# Swapping residues in a nanobody against tautomerase PptA

The target was the bacterial tautomerase PptA: MPHVDIKCFPRELTDEQKTALAADITEVLIRHLNSKESAVSVALTQVEPDAWQAVWDSEIAPQMAQLIKQPGYSM

The starting nanobody, numbered sequentially along its chain: QVQLQESGGGLVQAGGSLRLSCAASGSSLRFQYTGWYRQAPGKLRELVAAILGNGRTMYADSVKGRFTISRDNAKNTVYLQMNSLKAEDTAVYYCNAWLRISGRVNDYWGQGTQVTVSS

Here is the predicted structure of the unmutated complex.
């Protein structure tokens, strides 16, 4: 039962662009996690750049060693 | 119609300094985020430094203490001061800016400026 929560800076995205993004992520999870398509959920949360410090402090820095891909930057 | 113009690249000796500029053209724009990225041949584009709308900064570990990002809102320009340059800093440097214009947010890329550090 994979769940993906994407946090990114705001940008204008059409429904088609969001659908394409979710499809590509779902395909990756099917391939690498042997998931069924119906088991995947994908959320997209837009975060204002000035609020990124909160994402860093709560979700990135505390678990840096456990991330499977680490950021190339620090705050 | 927004354009970003990078400038300040060039050839410099190791240990030298350069200042890159990223000027945004347009009226009634507000920087939400500006990042300097670099790409060396055969490598992926990587974040070097960024400045948020509120003035908070981000730095790649490889440039901390050597590079400083700053913004002049009156000139709609973001600067990257690069000190103590090393051969591994050789790359094309790109400016990426997230601008709010008339309530809408979009990102824009500059054309890139070459920085070459000779030993």
């Amino acid at each position: 039962m994979p769940h993906v929560d994407i946090k990114c800076f705001p940008r204008e995205l059409t429904d088609e662009q969001k659908t394409a993004l979710a499809a590509d992520i779902t395909e990756v999870l099917i391939r690498h996690l042997n998931s069924k398509e119906s088991a995947v959920s994908v959320a997209l949360t837009q975060v204002e750049p000035d609020a990124w410090q909160a994402v860093w402090d709560s979700e990135i820095a505390p678990q840096m060693a456990q991330l499977i891909k680490q950021p190339g930057y620090s705050m | 119609q927004v354009q970003l113009q990078e400038s300040g690249g060039g050839l410099v000796q190791a240990g030298g300094s350069l200042r890159l500029s990223c000027a945004a053209s347009g009226s009634s724009l507000r920087f939400q985020y500006t990042g300097w990225y670099r790409q060396a041949p055969g490598k992926l584009r990587e974040l070097v430094a960024a400045i948020l709308g509120n003035g908070r900064t981000m730095y790649a570990d490889s440039v901390k203490g050597r590079f400083t990002i700053s913004r002049d809102n009156a000139k709609n320009t973001v600067y990257l001061q690069m000190n103590s340059l090393k051969a591994e800093d050789t790359a094309v440097y790109y400016c990426n800016a997230w601008l709010r214009i008339s309530g809408r947010v979009n990102d824009y890329w500059g054309q890139g400026t070459q920085v070459t550090v000779s030993s």

Every structure and binding outcome described here came from a structure prediction model, and none was measured.

## N106M

N106, in the nanobody's CDR3 loop, only grazed the target's E12. With methionine there, the mutant ranked about level with the starting design, which remained the parent for further swaps. M106 found no lasting partner on the target. A few contacts shifted elsewhere, but this position was probably too peripheral to matter much.

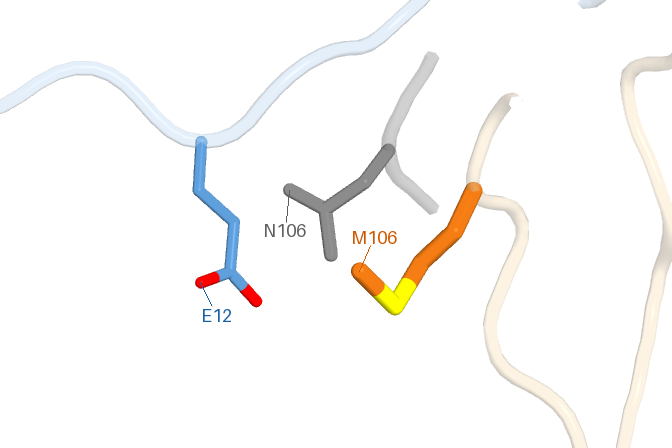
N106M near the target's E12, with the old side chain in gray, the new one in orange and target residues in blue. The close-ups each come from a single predicted structure, whose polar contacts are dashed; the description keeps to bonds found in a majority of the models.

## L52I/G53Y/M58L/W98Y

In CDR2, L52 rested on the target's P49, the G53 backbone hydrogen-bonded to its D50, and M58 lay against its W52, Y73 and M75. CDR3's W98 covered the target's F9, P10 and R11. Swapping all four gave a poorer predicted binder, which the model could not place with confidence. Reshaping so much of the contact surface may have spoiled the fit.

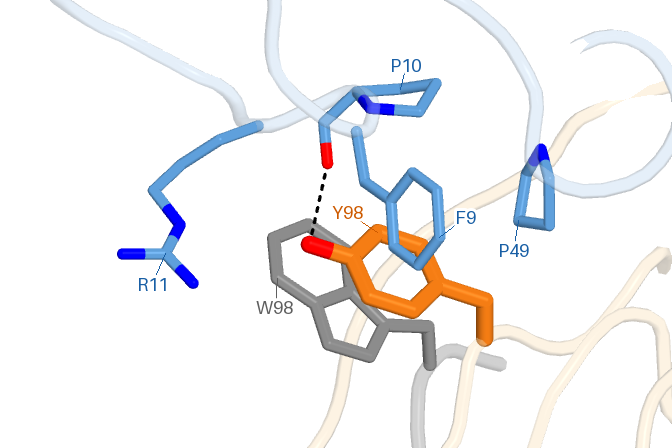
W98Y beside the target's F9, P10, R11 and P49.

## N54S

CDR2's N54 leaned on the target's D50 and hydrogen-bonded to it through the backbone. Serine left the ranking essentially unchanged and was not kept. S54 preserved the bond but lost the packing, as did the binder's L52 against the target's P49. A backbone bond needs no particular side chain, which may explain the tolerance.

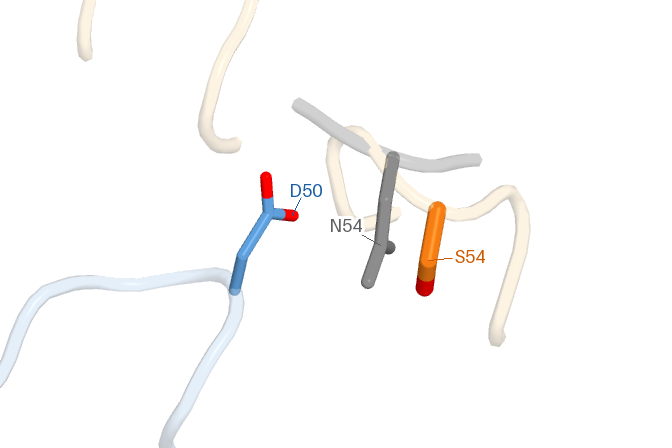
N54S next to the target's D50.

## L29S/R100K/V105W

L29 in CDR1 had no regular contact with the target. In CDR3, R100 formed a salt bridge with the target's E48, and V105 just reached its P10. This mutant ranked higher and became the parent.

W105 spread across the target's P10, E48 and P49, while K100 only brushed E48 and S29 stayed out of contact. The binder's N54 and D61 gained hydrogen bonds to the target's backbone, and its D107 lost a salt bridge to the target's R11. Tryptophan's broad ring suits proline surfaces and plausibly helped, although no swap was tested alone.

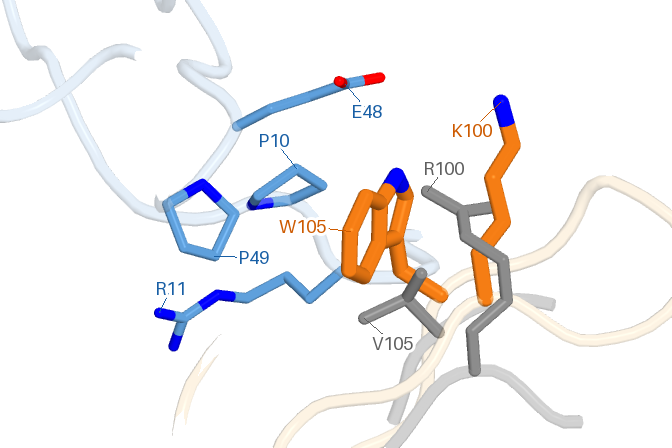
V105W and R100K with the target's P10, R11, E48 and P49.

## L52R/T57I/W98N/K100R

The parent's L52 sat against the target's P49, and W98 against its F9 and P10. The binder's T57 skimmed the target's S74 and M75, as K100 did E48. The mutant was a far poorer predicted binder, with no reliable placement on the target. Putting charged or polar groups where hydrophobic side chains had met nonpolar rings was a likely cause.

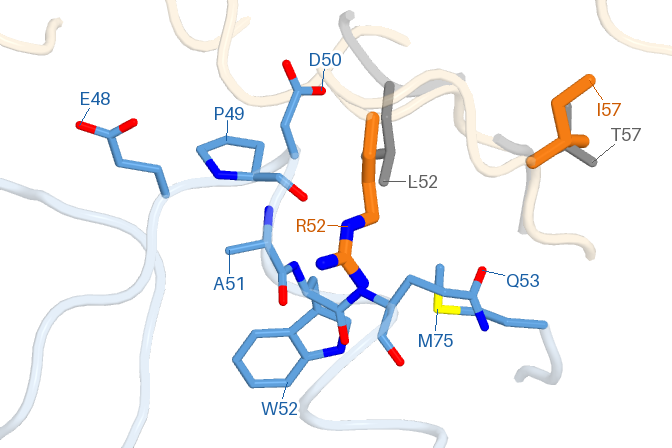
L52R and T57I laid onto the parent's pose, near the target's E48 to Q53 and M75.

## Y33D/L52D/Y59L/W105Y

CDR1's Y33 touched the target's F9 and P49, and the binder's L52 shared P49. Its Y59 made a backbone-to-backbone hydrogen bond with the target's S74, while W105 covered the target's P10, E48 and P49. Together the swaps ranked far lower. No trustworthy complex emerged, but the new aspartates would seem ill suited to a nonpolar patch beside the target's acidic E48 and D50.

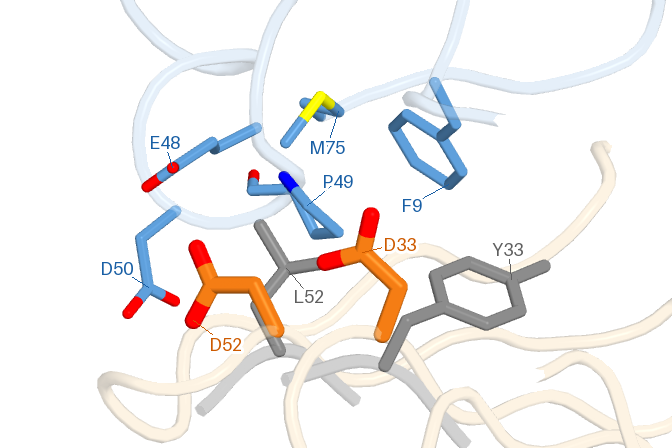
L52D and Y33D laid onto the parent's pose, with the target's F9, E48, P49, D50 and M75.

## Y33Q/N54H/R56F/Y59N

On the parent, Y33 met the target's F9 and P49, N54 hydrogen-bonded to its D50, R56 lay along its Q53, and Y59 paired backbones with its S74. This combination fell far below the parent. Its binding geometry was uncertain, so contacts could not explain the drop, though losing the aromatic ring at position 33 may have contributed.

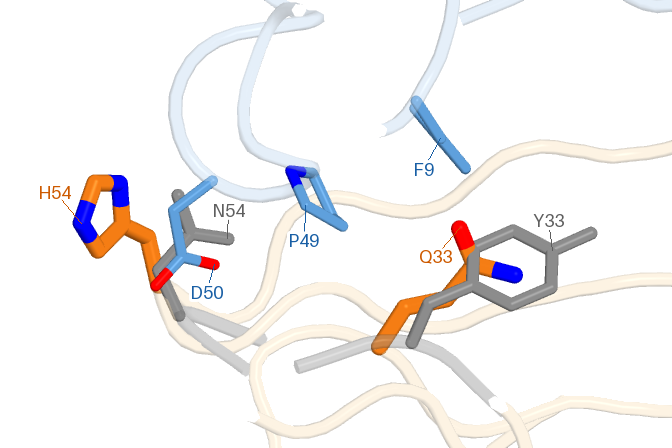
Y33Q and N54H with the target's F9, P49 and D50.

## L52P

Here only the binder's L52, which rested on the target's P49, was changed. Proline made a poorer predicted binder, and the model no longer settled on a convincing complex. Proline has less reach than leucine and constrains the backbone, so it may have weakened the packing or distorted CDR2.

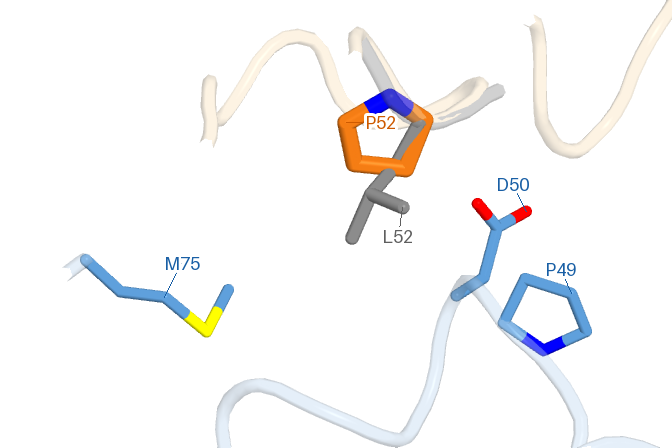
L52P near the target's P49, D50 and M75.

## Y33V/L52E/N54R

The binder's Y33 and L52 both touched the target's P49, with Y33 also reaching F9, while N54 held the target's D50. The mutant ranked far lower and could not be positioned reliably. A smaller side chain at 33 and a negative charge at 52 probably left P49 without a good nonpolar partner, though N54R could also have played a part.

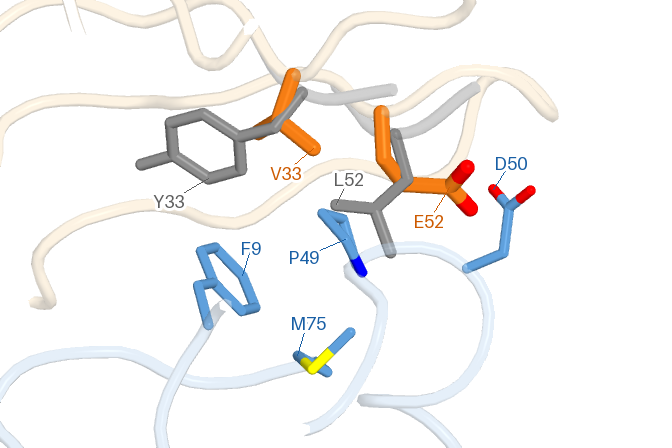
Y33V and L52E facing the target's F9, P49, D50 and M75.

## G53H

The binder's G53 used its backbone to hydrogen-bond to the target's D50. Histidine made neither a better nor a poorer predicted binder, so the parent kept glycine. H53 retained that bond and added another to D50. A new hydrogen bond often just replaces one to water, which might be why it brought no gain.

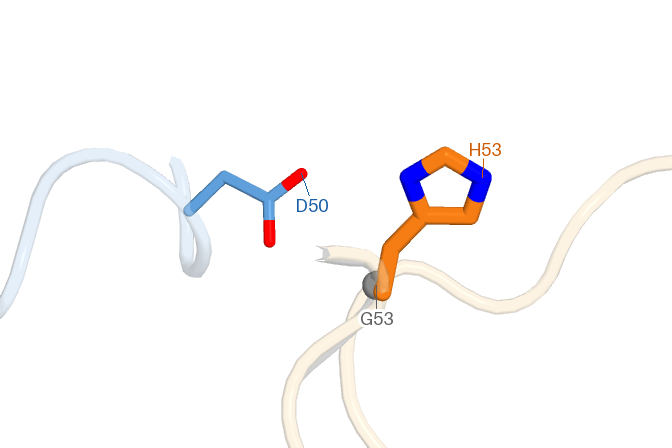
G53H beside the target's D50.

## Q32W/Y33F/R56K/W105Y

The parent's Q32, Y33 and W105 all bordered the target's P49, with Y33 extending to F9 and W105 to P10 and E48. Its R56 lay on the target's Q53. These swaps ranked lower.

W32 packed against the target's E48 and P49, F33 kept the tyrosine's partners, and K56 hardly reached Q53. Y105 held on to P10 and hydrogen-bonded to E48 but no longer met P49. Much of the interface survived, and the contacts did not single out a cause.

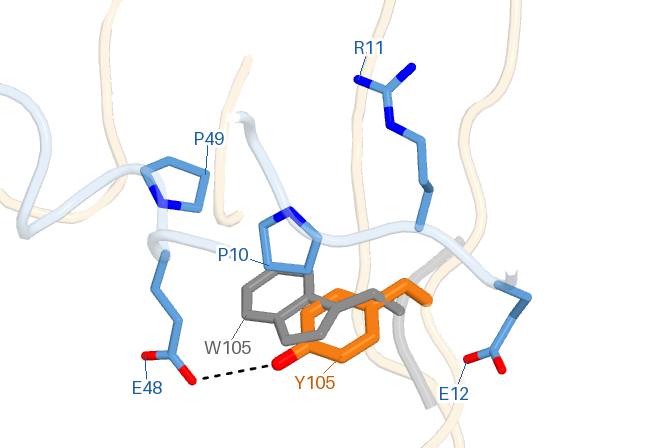
W105Y among the target's P10, R11, E12, E48 and P49.

## L52W/G53A/Y59K/W105N

The binder's L52 touched the target's P49, and its G53 and Y59 backbones bonded to the target's D50 and S74, respectively. W105 spanned the target's P10, E48 and P49. The result was a poorer predicted binder.

The new tryptophan reached the target's M75 and bonded to the P49 backbone. K59 kept the S74 bond, and N105 gave up P49 while bonding to E48. Both A53 and N54 lost their backbone bonds to D50, and the binder's L47 left the target's Y73, suggesting that added bulk had displaced CDR2 and its surroundings.

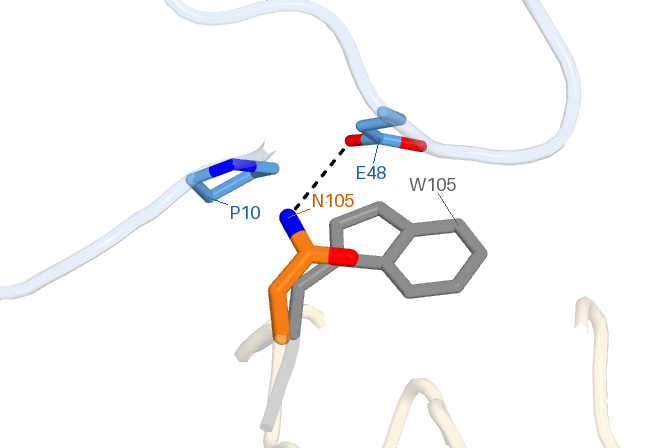
W105N with the target's P10 and E48, the parent laid onto the mutant's pose.

## Q32S/R56S/K100R/W105G

In the parent, Q32 rested on the target's P49 and R56 on its Q53, while K100 grazed its E48 and W105 covered P10, E48 and P49. The mutant ranked about the same and was not carried forward.

S32 still met P49, but S56 and G105 made only glancing contact. R100 regained the salt bridge with E48, the binder's D107 regained its own with the target's R11, and W98 added contacts with P10 and P49. These may have offset the missing ring at 105, which was evidently dispensable in this combination.

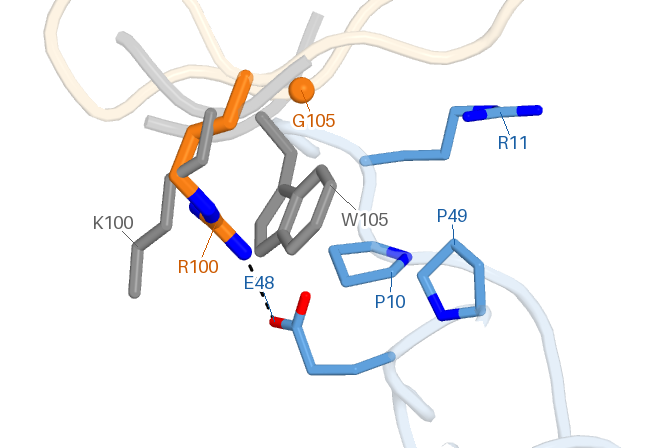
W105G and K100R with the target's P10, R11, E48 and P49.

## W98L

CDR3's W98 lay against the target's F9 and P10. Leucine alone made a far better predicted binder, and this mutant became the parent.

L98 touched only F9, while the binder's W105 gained a backbone hydrogen bond to the target's E12. Tryptophan may have been too bulky here, with leucine preserving hydrophobic contact while letting CDR3 settle. A residue that touches less of the target can still fit better.

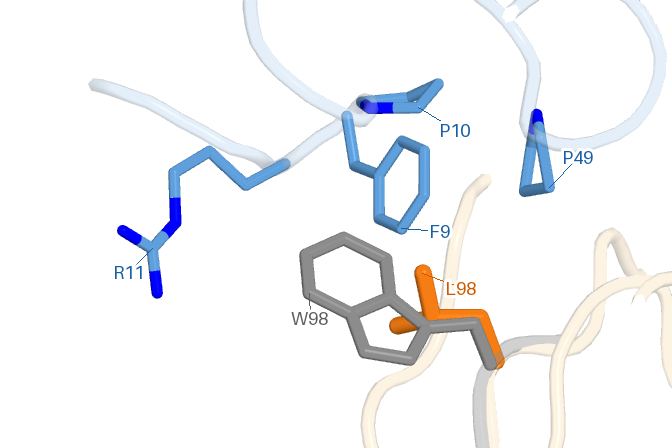
W98L beside the target's F9, P10, R11 and P49.

## Y33R/L52F/N54G

In the new parent, Y33 still contacted the target's F9 and P49, L52 its P49, and N54 its D50. Replacing the three sent the ranking far lower and left the binding arrangement unresolved. Arginine may have suited the nonpolar patch badly, though a bulkier residue at 52 or a more flexible backbone at 54 could also have hurt.

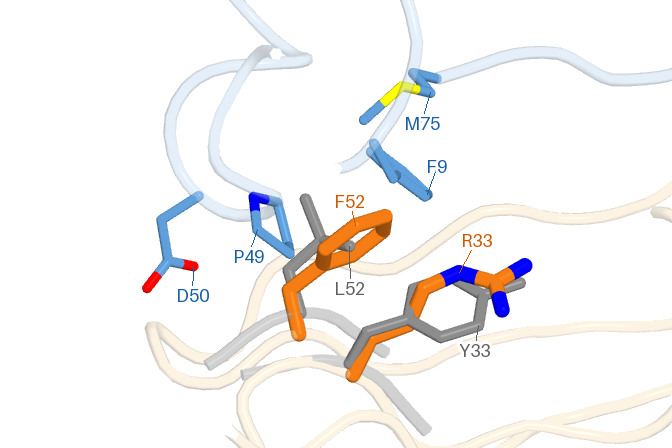
L52F and Y33R near the target's F9, P49, D50 and M75.

## R56G/Y59Q/I101L/N106Y

CDR2's R56 leaned on the target's Q53, and Y59 paired backbones with its S74. Neither I101 nor N106 in CDR3 had a consistent target partner. The mutant ranked higher, and all four swaps passed into the parent.

Q59 kept the S74 bond, while G56, L101 and Y106 made no lasting contact. The framework's D61 gained packing against the target's G72. These small changes did not clearly explain the improvement.

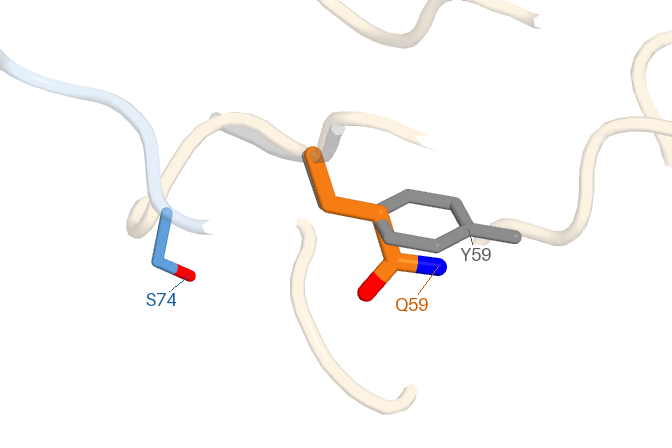
Y59Q next to the target's S74.

## Q32I/G53R/L98F

The binder's Q32 sat on the target's P49, its G53 backbone bonded to D50, and its L98 met F9. This mutant proved a far poorer predicted binder.

I32 and R53 preserved the old contacts, and F98 reached the target's F9, P10 and P49. The target's Y73 lost the binder's M58 and met D61 instead. An aromatic ring at 98 may again have crowded the site, consistent with W98L, but the other swaps could share the blame.

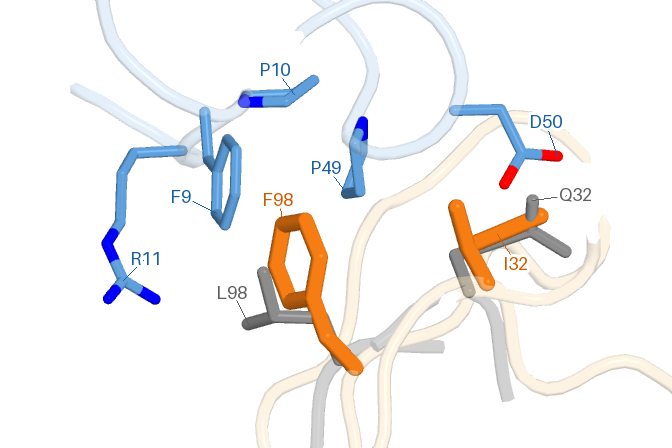
L98F and Q32I with the target's F9, P10, R11, P49 and D50.

## K100R

In this parent, K100 formed a salt bridge with the target's E48. Returning to arginine made little difference to the ranking, so lysine stayed. R100 only brushed E48, suggesting that a nearby positive charge was enough or that the bridge contributed little.

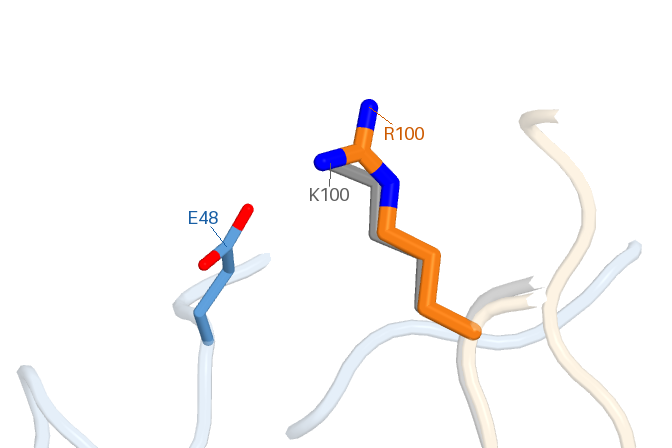
K100R beside the target's E48.

## L52S/N54E/T57I/L98G

The binder's L52 and L98 packed against the target's P49 and F9, respectively. Its N54 held the target's D50, and T57 skimmed the target's S74 and M75. The mutant ranked far below the parent.

S52 touched P49 and bonded to D50, and I57 remained marginal. E54 kept its backbone bond but brought a negative charge close to D50, while G98 lost F9 altogether. Charge repulsion and lost hydrophobic packing were both plausible costs.

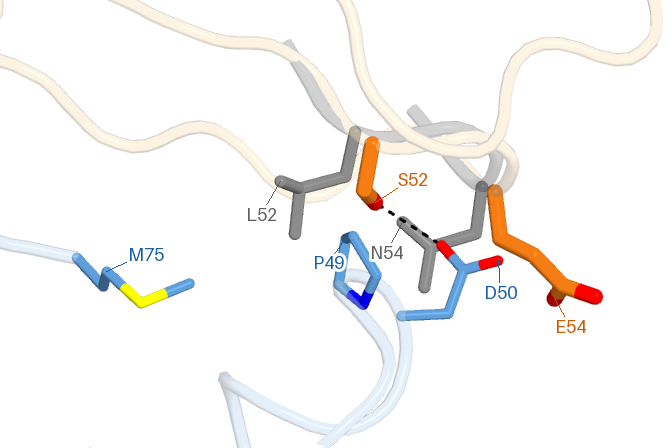
L52S and N54E near the target's P49, D50 and M75.

## The design with L29S/R56G/Y59Q/W98L/R100K/I101L/V105W/N106Y

The best design overall carried these eight swaps: QVQLQESGGGLVQAGGSLRLSCAASGSSSRFQYTGWYRQAPGKLRELVAAILGNGGTMQADSVKGRFTISRDNAKNTVYLQMNSLKAEDTAVYYCNALLKLSGRWYDYWGQGTQVTVSS

It was a far better predicted binder than the starting nanobody, with a confidently modelled interface.

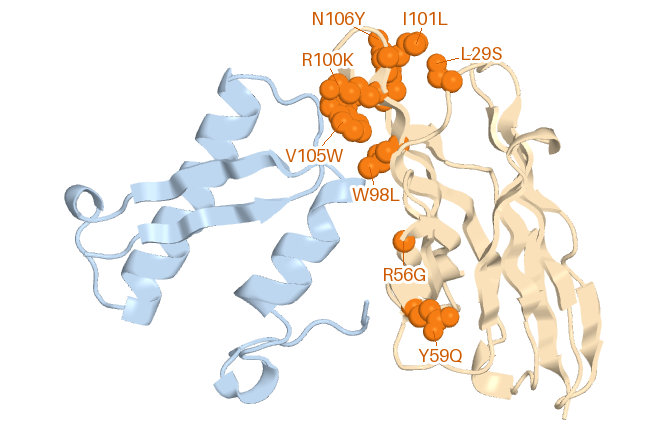
The whole final complex, with the target in pale blue, the binder in pale orange and side chains that differ from the start as orange spheres.

## What PptA wanted from a binder

The predictions favored well-sized hydrophobic side chains around the target's F9, P10 and P49. The clearest case was leucine at binder position 98, against F9. Around P49 sat the binder's Q32, Y33, L52 and W105. Every mutant that replaced Y33 or L52 ranked lower, although only L52P tested either position alone. Tryptophan at 105 gave broad coverage, but one combination did as well without it.

Backbone hydrogen bonds carried much of the rest, linking binder positions 53 and 54 to the target's D50, 59 to its S74, and 61 to its G72. Some side-chain changes at 53, 54 and 59 were tolerated. The binder's hydrophobic L47 and M58 covered the target's Y73, with M58 also on M75. Its positive K100 and R104 paired with the target's E48 and E12, and arginine served about as well at 100.

The predictions argued against tryptophan at 98 and proline at 52. Less certainly, because those swaps came in groups, they disfavored charges at 33 or 52, an acidic residue at 54 beside the target's D50, and other aromatic, polar or very small residues at 98.